The target is thioredoxin from Aliicoccus persicus.

Target sequence: MRNELSTTEVSSIIQSKSRVIIFGFAPICMTCEISHRMLKIVQETLKFKFYSIDLNYHQEWVQQEQLMSVPVLLLIEDGKIIDRIYAFRDVSYLFEKLENFTVDEQN

Starting minibinder sequence: MKYDFDLDALNSGKPVTFEVNGKTYILGRHDDKFQLMEFDPETFTERFVPEFSADVTKDELEEILDEVLQ

The two are predicted to dock like this:
Amino acid sequence: MRNELSTTEVSSIIQSKSRVIIFGFAPICMTCEISHRMLKIVQETLKFKFYSIDLNYHQEWVQQEQLMSVPVLLLIEDGKIIDRIYAFRDVSYLFEKLENFTVDEQN
Amino acid sequence: MKYDFDLDALNSGKPVTFEVNGKTYILGRHDDKFQLMEFDPETFTERFVPEFSADVTKDELEEILDEVLQ
């Protein structure tokens, strides 16, 4: 995994799209790769786009939003984080958490 | 010895995992800082602990870890 968005790009994307999914990680995070694989599996079924960001490059936003742990999945609607998913558990759980949020992207 | 890690390996980008008081931590280098994370086995996540300068000796690093992980 690598950082896909600059700080400016995060701000721009959140403001320009009604729904955004962001996967937050850190390079030294042991558990982040497994969680990323779960998300990719769900993505194959639900056909949504998400961005992976290295939270080390977004520290002001991290402090503002109190993103204390990685991995984290951020569901963002109308420029605001509406859900923070830390415990990914399994693919079925992620599928249920994301199904209704991603319904428009399936169409 | 509380900590048994290779400072040269850390500075080359190899993170280390260690245990203090029954808690698991991950220490790694990011740019000119050491980044420390606390593992949470219940959520399978890692929590950020305040980072610190990587411009330290092994003795200084051990001293910092003793203070931070009390």

All structures and binding effects here are computed rather than measured, and they may be mistaken.

What happens when the starting binder, the first template, receives Ile26→Trp + Glu46→Asn? The result is a large predicted loss. Ile26 lies against target Met30, while Glu46, on the binder's fourth strand, hydrogen-bonds to the backbone of target Met30 and Thr31. Tryptophan may crowd the first site and asparagine may fit the second poorly, but the model cannot place this variant reliably.

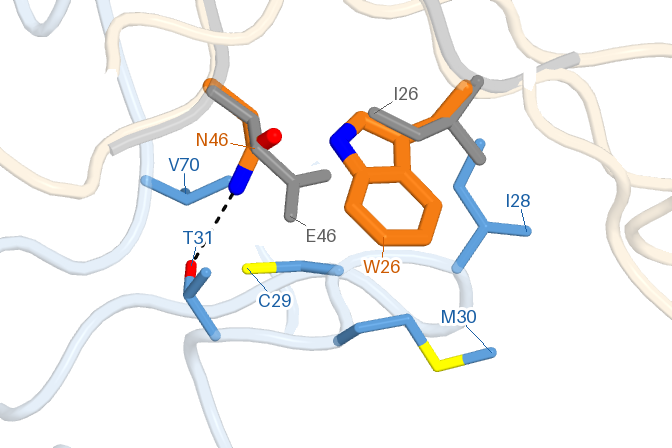
Glu46→Asn and Ile26→Trp near target Cys29, Met30 and Thr31, with old side chains gray, new ones orange and target residues blue. Dashes in these pictures mark polar contacts in a single prediction; a bond that most other predictions lack is treated as absent in the text.

How does Gln35→Met + Phe44→Lys fare? Predicted binding is much weaker, and the pose is uncertain. Gln35, on the third strand, touches target Ile28 and hydrogen-bonds to target Asn56, a bond methionine is ill suited to make. Lysine puts a charge where Phe44 covers target Thr31 and Ile34. Either edit could be responsible.

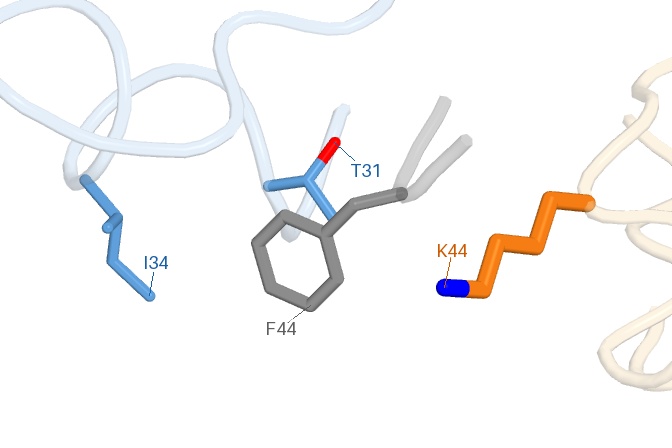
Phe44→Lys, laid onto the template's pose, beside target Thr31 and Ile34.

What about Gln35→Leu + Glu46→Phe? The pair is predicted to be strongly deleterious. Leu35 still touches target Ile28 and Asn56, and Phe46 lies along target Cys29, Met30 and Thr31, but both give up their side-chain hydrogen bonds. Nonpolar contact apparently fails to compensate.

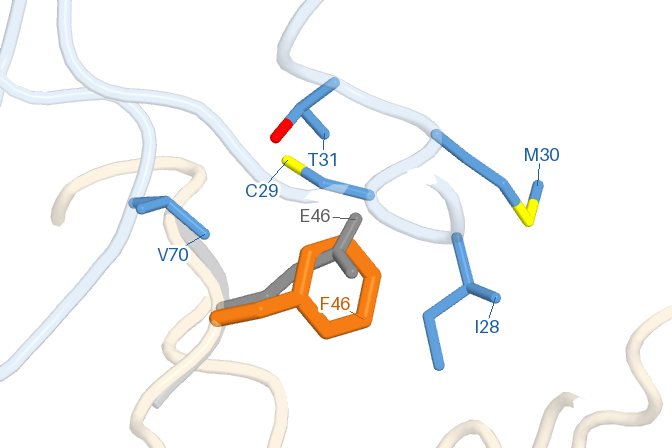
Glu46→Phe beside target Cys29, Met30, Thr31 and Val70.

What follows from Thr43→Trp + Phe48→Ala? By the model, the variant is far less likely to bind, and it has no dependable pose. Loop residue Thr43 touches only target Ala87, whereas Phe48, on the fourth strand, nestles among target Ala26, Leu55, Met68, Ser69 and Val70. Alanine probably leaves that largely hydrophobic patch uncovered, though the bulky tryptophan may contribute.

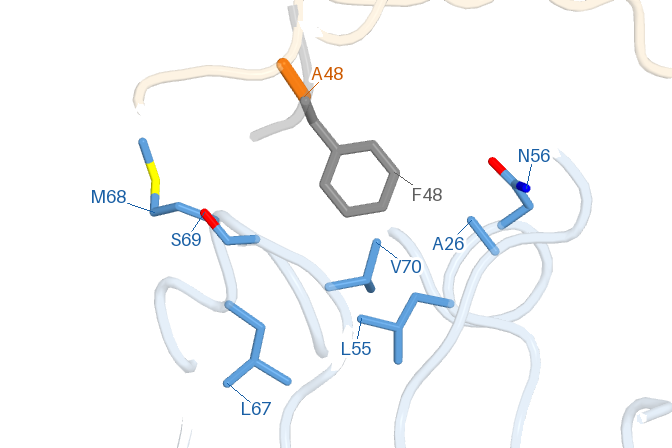
Phe48→Ala, laid onto the template's pose, among target Ala26, Leu55, Met68 and Val70.

How does the binder respond to Pro15→Arg + Glu51→Lys? There is a predicted gain, and this variant becomes the template. Loop residue Pro15 has no lasting contact, but arginine reaches target Ile28 and Met30 and hydrogen-bonds to the Ile28 backbone. Glu51 only grazes target Gln59, while lysine hydrogen-bonds to target Asn56. Both long donor side chains find partners, so either may help.

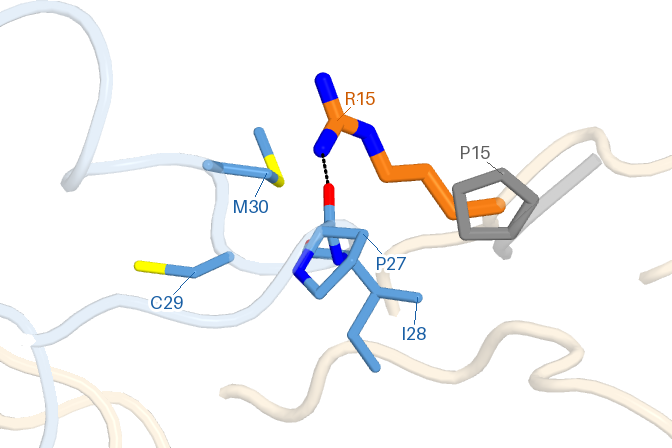
Pro15→Arg beside target Pro27, Ile28, Cys29 and Met30.

What does Met1→Pro + Glu46→Tyr do? Predicted binding is stronger, and both edits join the template. Position 1 stays clear of the target. Tyr46 gives up the glutamate's hydrogen bonds to target Met30 and Thr31, but keeps contact with them and Cys29, along with the backbone pairing to target Val70. Elsewhere, binder His30 gains a hydrogen bond to target Asp54, and binder Ile26 reaches target Ile28. The benefit may come partly from this resettling.

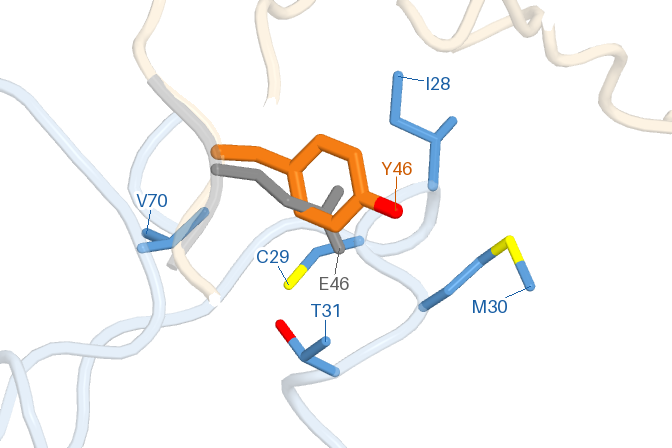
Glu46→Tyr beside target Cys29, Met30, Thr31 and Val70.

Where does Arg29→Tyr + Phe44→Asn + Pro50→Ala lead? The combination is predicted to be beneficial and is carried into the template. Position 29 still only brushes target Ile28, and position 50 makes no lasting contact. Asn44 loses the ring's contact with target Thr31 but keeps the backbone hydrogen bond to it, suggesting the ring is dispensable. Binder Phe48 regains contact with target Met68 and loses Ser69. These small shifts do not clearly explain the gain.

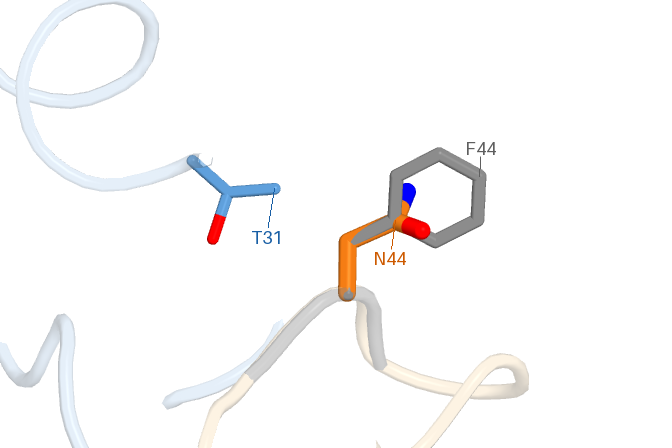
Phe44→Asn beside target Thr31.

What is the effect of Arg47→Ser + Phe48→Tyr? It is a large predicted loss. Position 47 skims target Met68 and Ser69 either way. Tyr48, however, holds none of the phenylalanine's contacts, including its backbone pairing with target Met68, and the whole binder shifts. The added hydroxyl may be hard to accommodate in this nonpolar patch.

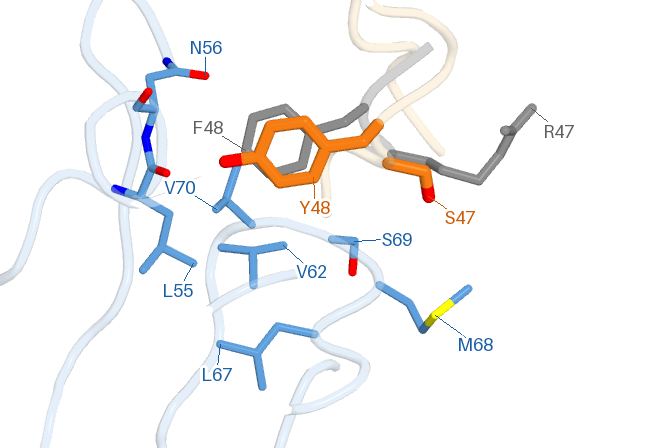
Phe48→Tyr and Arg47→Ser near target Leu55, Met68, Ser69 and Val70.

How does Met37→Leu + Tyr46→Glu compare with the template? Predicted binding is weaker. On the third strand, Leu37 keeps target Ile28 but trades Ala26 for Cys29. Glu46 recovers its hydrogen bonds to target Met30 and Thr31, while binder His30 loses its bond to target Asn56 and binder Ile26 leaves target Ile28. Extra hydrogen bonds at one site need not improve the whole interface.

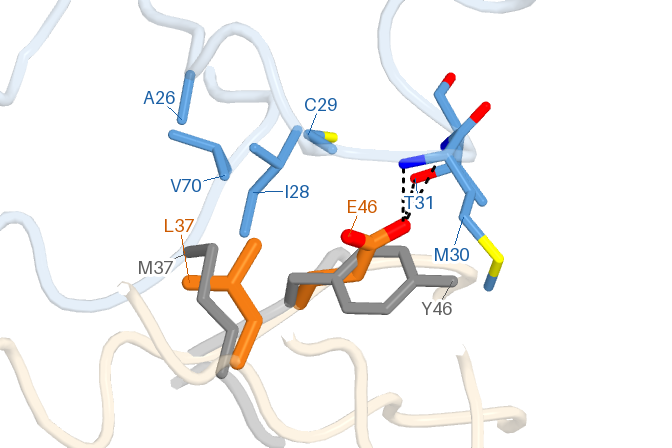
Tyr46→Glu and Met37→Leu near target Ala26, Ile28, Cys29, Met30 and Thr31.

What comes of Gln35→Leu + Lys51→Asn? The model makes this variant much less likely to bind. Asn51 still hydrogen-bonds to target Asn56, though without lysine's charge. Leu35 touches target Ile28 and Asn56 but cannot replace the glutamine's hydrogen bond. As in the earlier Leu35 trial, leaving a polar target group against a greasy side chain is a plausible cost.

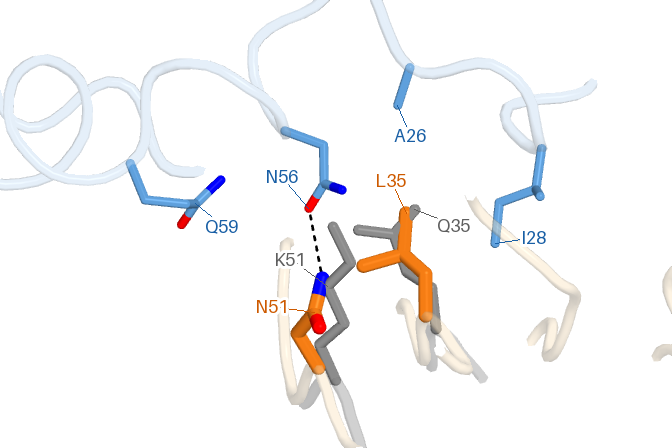
Gln35→Leu and Lys51→Asn near target Ile28, Asn56 and Gln59.

What happens with Arg15→Ile + Tyr46→Trp + Arg47→Gln? Together they are predicted to be highly deleterious. Ile15 still meets target Ile28, Trp46 keeps target Cys29, Met30 and the Val70 pairing, and position 47 remains marginal. The contacts offer no explanation, although two positive charges are removed and a larger ring is introduced.

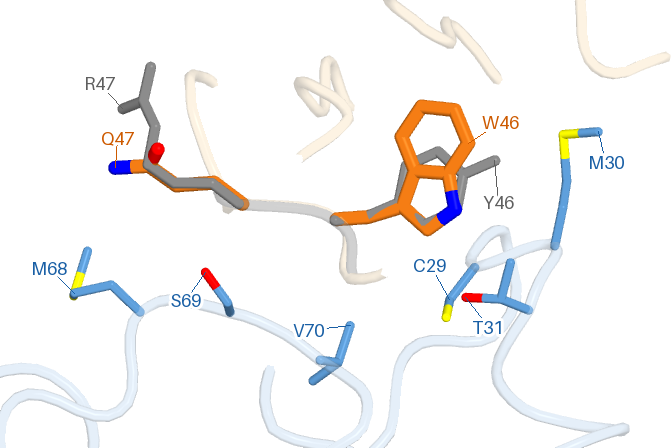
Tyr46→Trp and Arg47→Gln near target Cys29, Met30, Met68 and Ser69.

How about His30→Asp + Asp31→Glu + Phe48→Leu? Predicted binding falls sharply, and no trustworthy pose emerges. Binder His30, on the second strand, touches target Pro27 and Tyr57 and hydrogen-bonds to Asp54 and Asn56; neighboring Asp31 also bonds to target Tyr57. An aspartate at 30 could repel Asp54, and leucine may underfill the Phe48 site, but the effects cannot be separated.

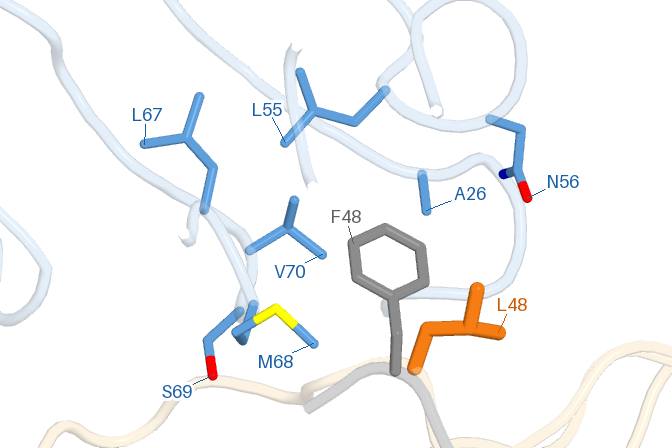
Phe48→Leu, laid onto the template's pose, among target Ala26, Leu55, Met68 and Val70.

What does the model make of Ile26→Trp + Arg47→Gly + Phe48→Met? It predicts a large loss and cannot settle on a pose. Tryptophan may crowd target Ile28 and Met30, which binder Ile26 touches. Glycine could loosen the strand beside the pairing with target Met68, and flexible methionine lacks the flat ring of Phe48.

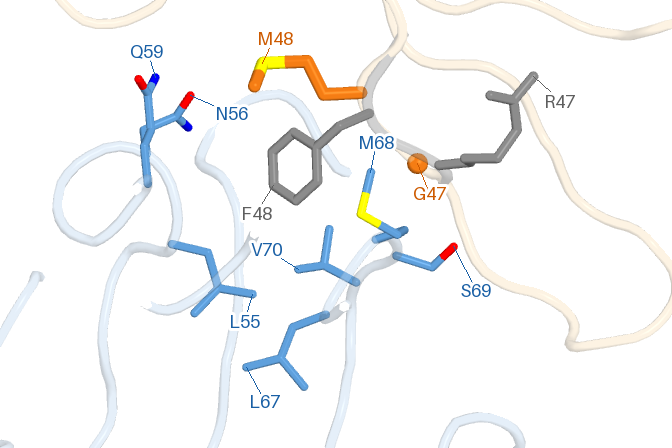
Phe48→Met and Arg47→Gly, laid onto the template's pose, near target Leu55, Met68, Ser69 and Val70.

How does Tyr29→Lys + Arg47→Tyr turn out? The variant is less likely to bind, by the model. Position 29 stays at the fringe of target Ile28. Tyr47 now lies against target Met68 and Ser69, which arginine only skims, but binder Phe48 loses both its side-chain contact and its backbone pairing with Met68. The new contact seems to displace a more useful one.

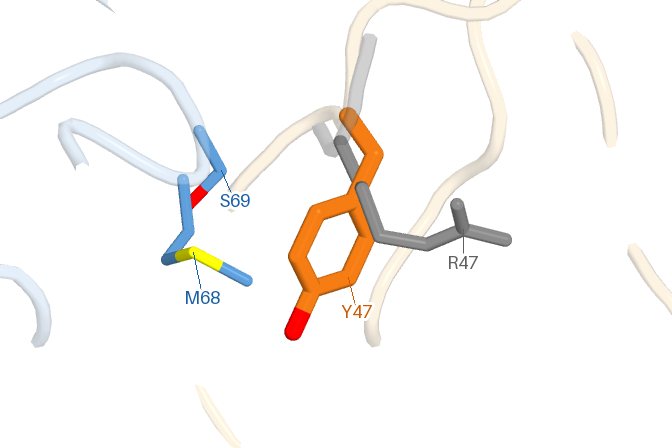
Arg47→Tyr beside target Met68 and Ser69.

What results from His30→Leu + Phe48→Leu? Predicted binding is far weaker, with the binder's placement unresolved. Leucine cannot reproduce the hydrogen bonds from binder His30 to target Asp54 and Asn56, and at 48 it offers less surface to target Leu55 and Val70. Both leucines could be costly.

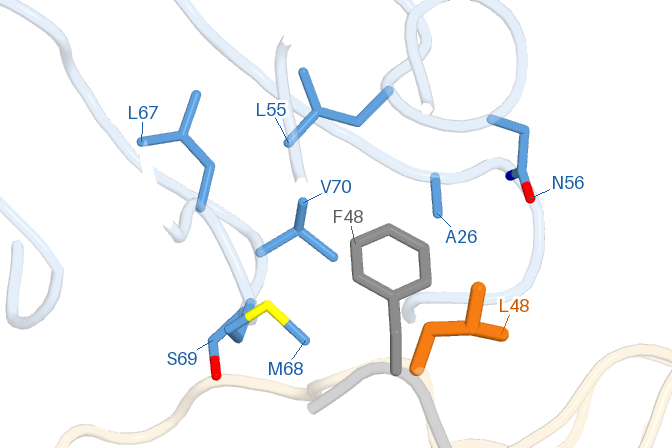
Phe48→Leu, laid onto the template's pose, near target Leu55, Met68 and Val70.

What changes with Tyr29→Phe + Tyr46→Asn? These edits are predicted to be deleterious. Phe29 remains peripheral. Asn46 hydrogen-bonds to target Thr31 and the backbone of Met30 and Val70, but no longer rests against Met30 as the ring does. Binder His30 also loses its bond to target Asn56. As with glutamate, new polar bonds seem not to offset the losses.

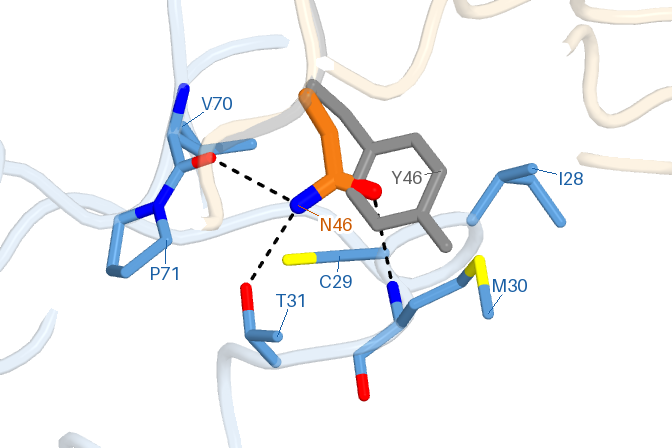
Tyr46→Asn beside target Cys29, Met30, Thr31 and Val70.

And what of Tyr46→Phe + Arg47→Lys? The predicted loss is large, and the pose becomes unreliable. Phenylalanine removes only a hydroxyl from the ring lying on target Cys29 and Met30, and lysine keeps the charge near target Met68 and Ser69. The template's contacts do not explain why such conservative edits cost so much.

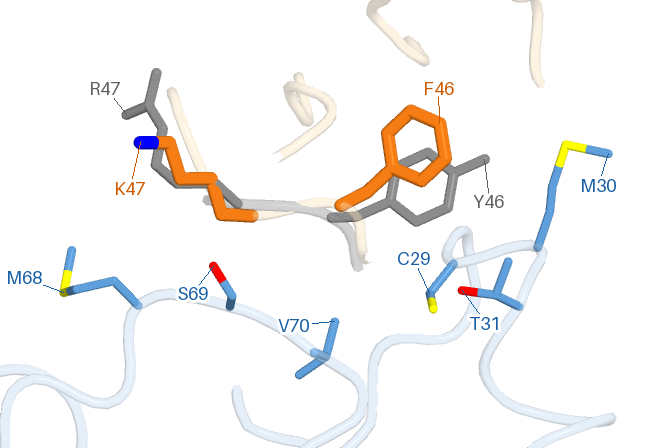
Tyr46→Phe and Arg47→Lys, laid onto the template's pose, near target Cys29, Met30, Met68 and Ser69.

What does Arg15→Trp + Gln35→Asn bring? By the model, binding becomes much less likely. Trp15 extends beyond target Ile28 to Pro27 and Asn56, while the shorter Asn35 loses Ile28 and its hydrogen bond to Asn56. Binder His30 also loses target Pro27 and its bond to Asp54. The larger ring and shorter amide may together unsettle this polar network.

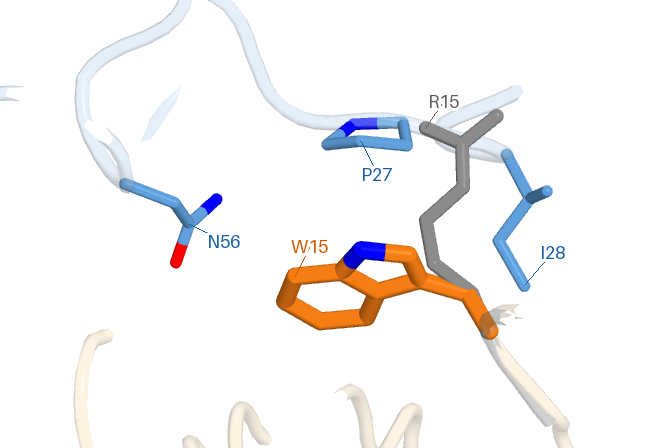
Arg15→Trp, with the old binder laid onto the new pose, beside target Pro27, Ile28 and Asn56.

The best design overall is the template from the seventh trial, carrying Met1→Pro + Pro15→Arg + Arg29→Tyr + Phe44→Asn + Glu46→Tyr + Pro50→Ala + Glu51→Lys. Its predicted binding is far stronger than the starting design's, and its interface is modelled with confidence.

Final sequence: PKYDFDLDALNSGKRVTFEVNGKTYILGYHDDKFQLMEFDPETNTYRFVAKFSADVTKDELEEILDEVLQ

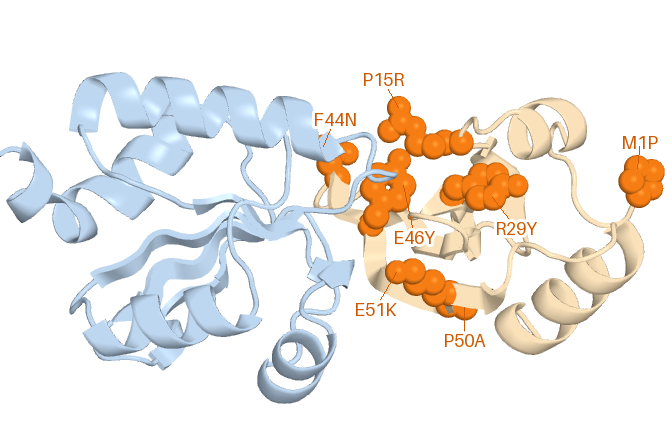
The final complex, with the target pale blue, the binder pale orange and side chains that differ from the start as orange spheres.

For this target, the predictions favor a binder strand whose backbone hydrogen-bonds at positions 44, 46 and 48 to target Thr31, Val70 and Met68. They favor phenylalanine at 48 in the hydrophobic patch around target Ala26, Leu55, Met68 and Val70, and tyrosine at 46 over target Cys29 and Met30. Binder Thr45 covers target Val70, Pro71 and Tyr86, while Ile26, Met37 and the long Arg15 side chain surround target Ile28. The target's polar Asp54, Asn56 and Tyr57 are best met by hydrogen-bonding side chains: binder His30, Asp31, Gln35 and Lys51.

The predictions argue against replacing Phe48, even with tyrosine, against nonpolar residues at 30 or 35, against shortening Gln35, and against tryptophan at 15, 26 or 46. Every variant that alters Arg47 also fares worse, despite its marginal contact. Since each trial combines edits, these preferences are inferences, firmest where several trials agree.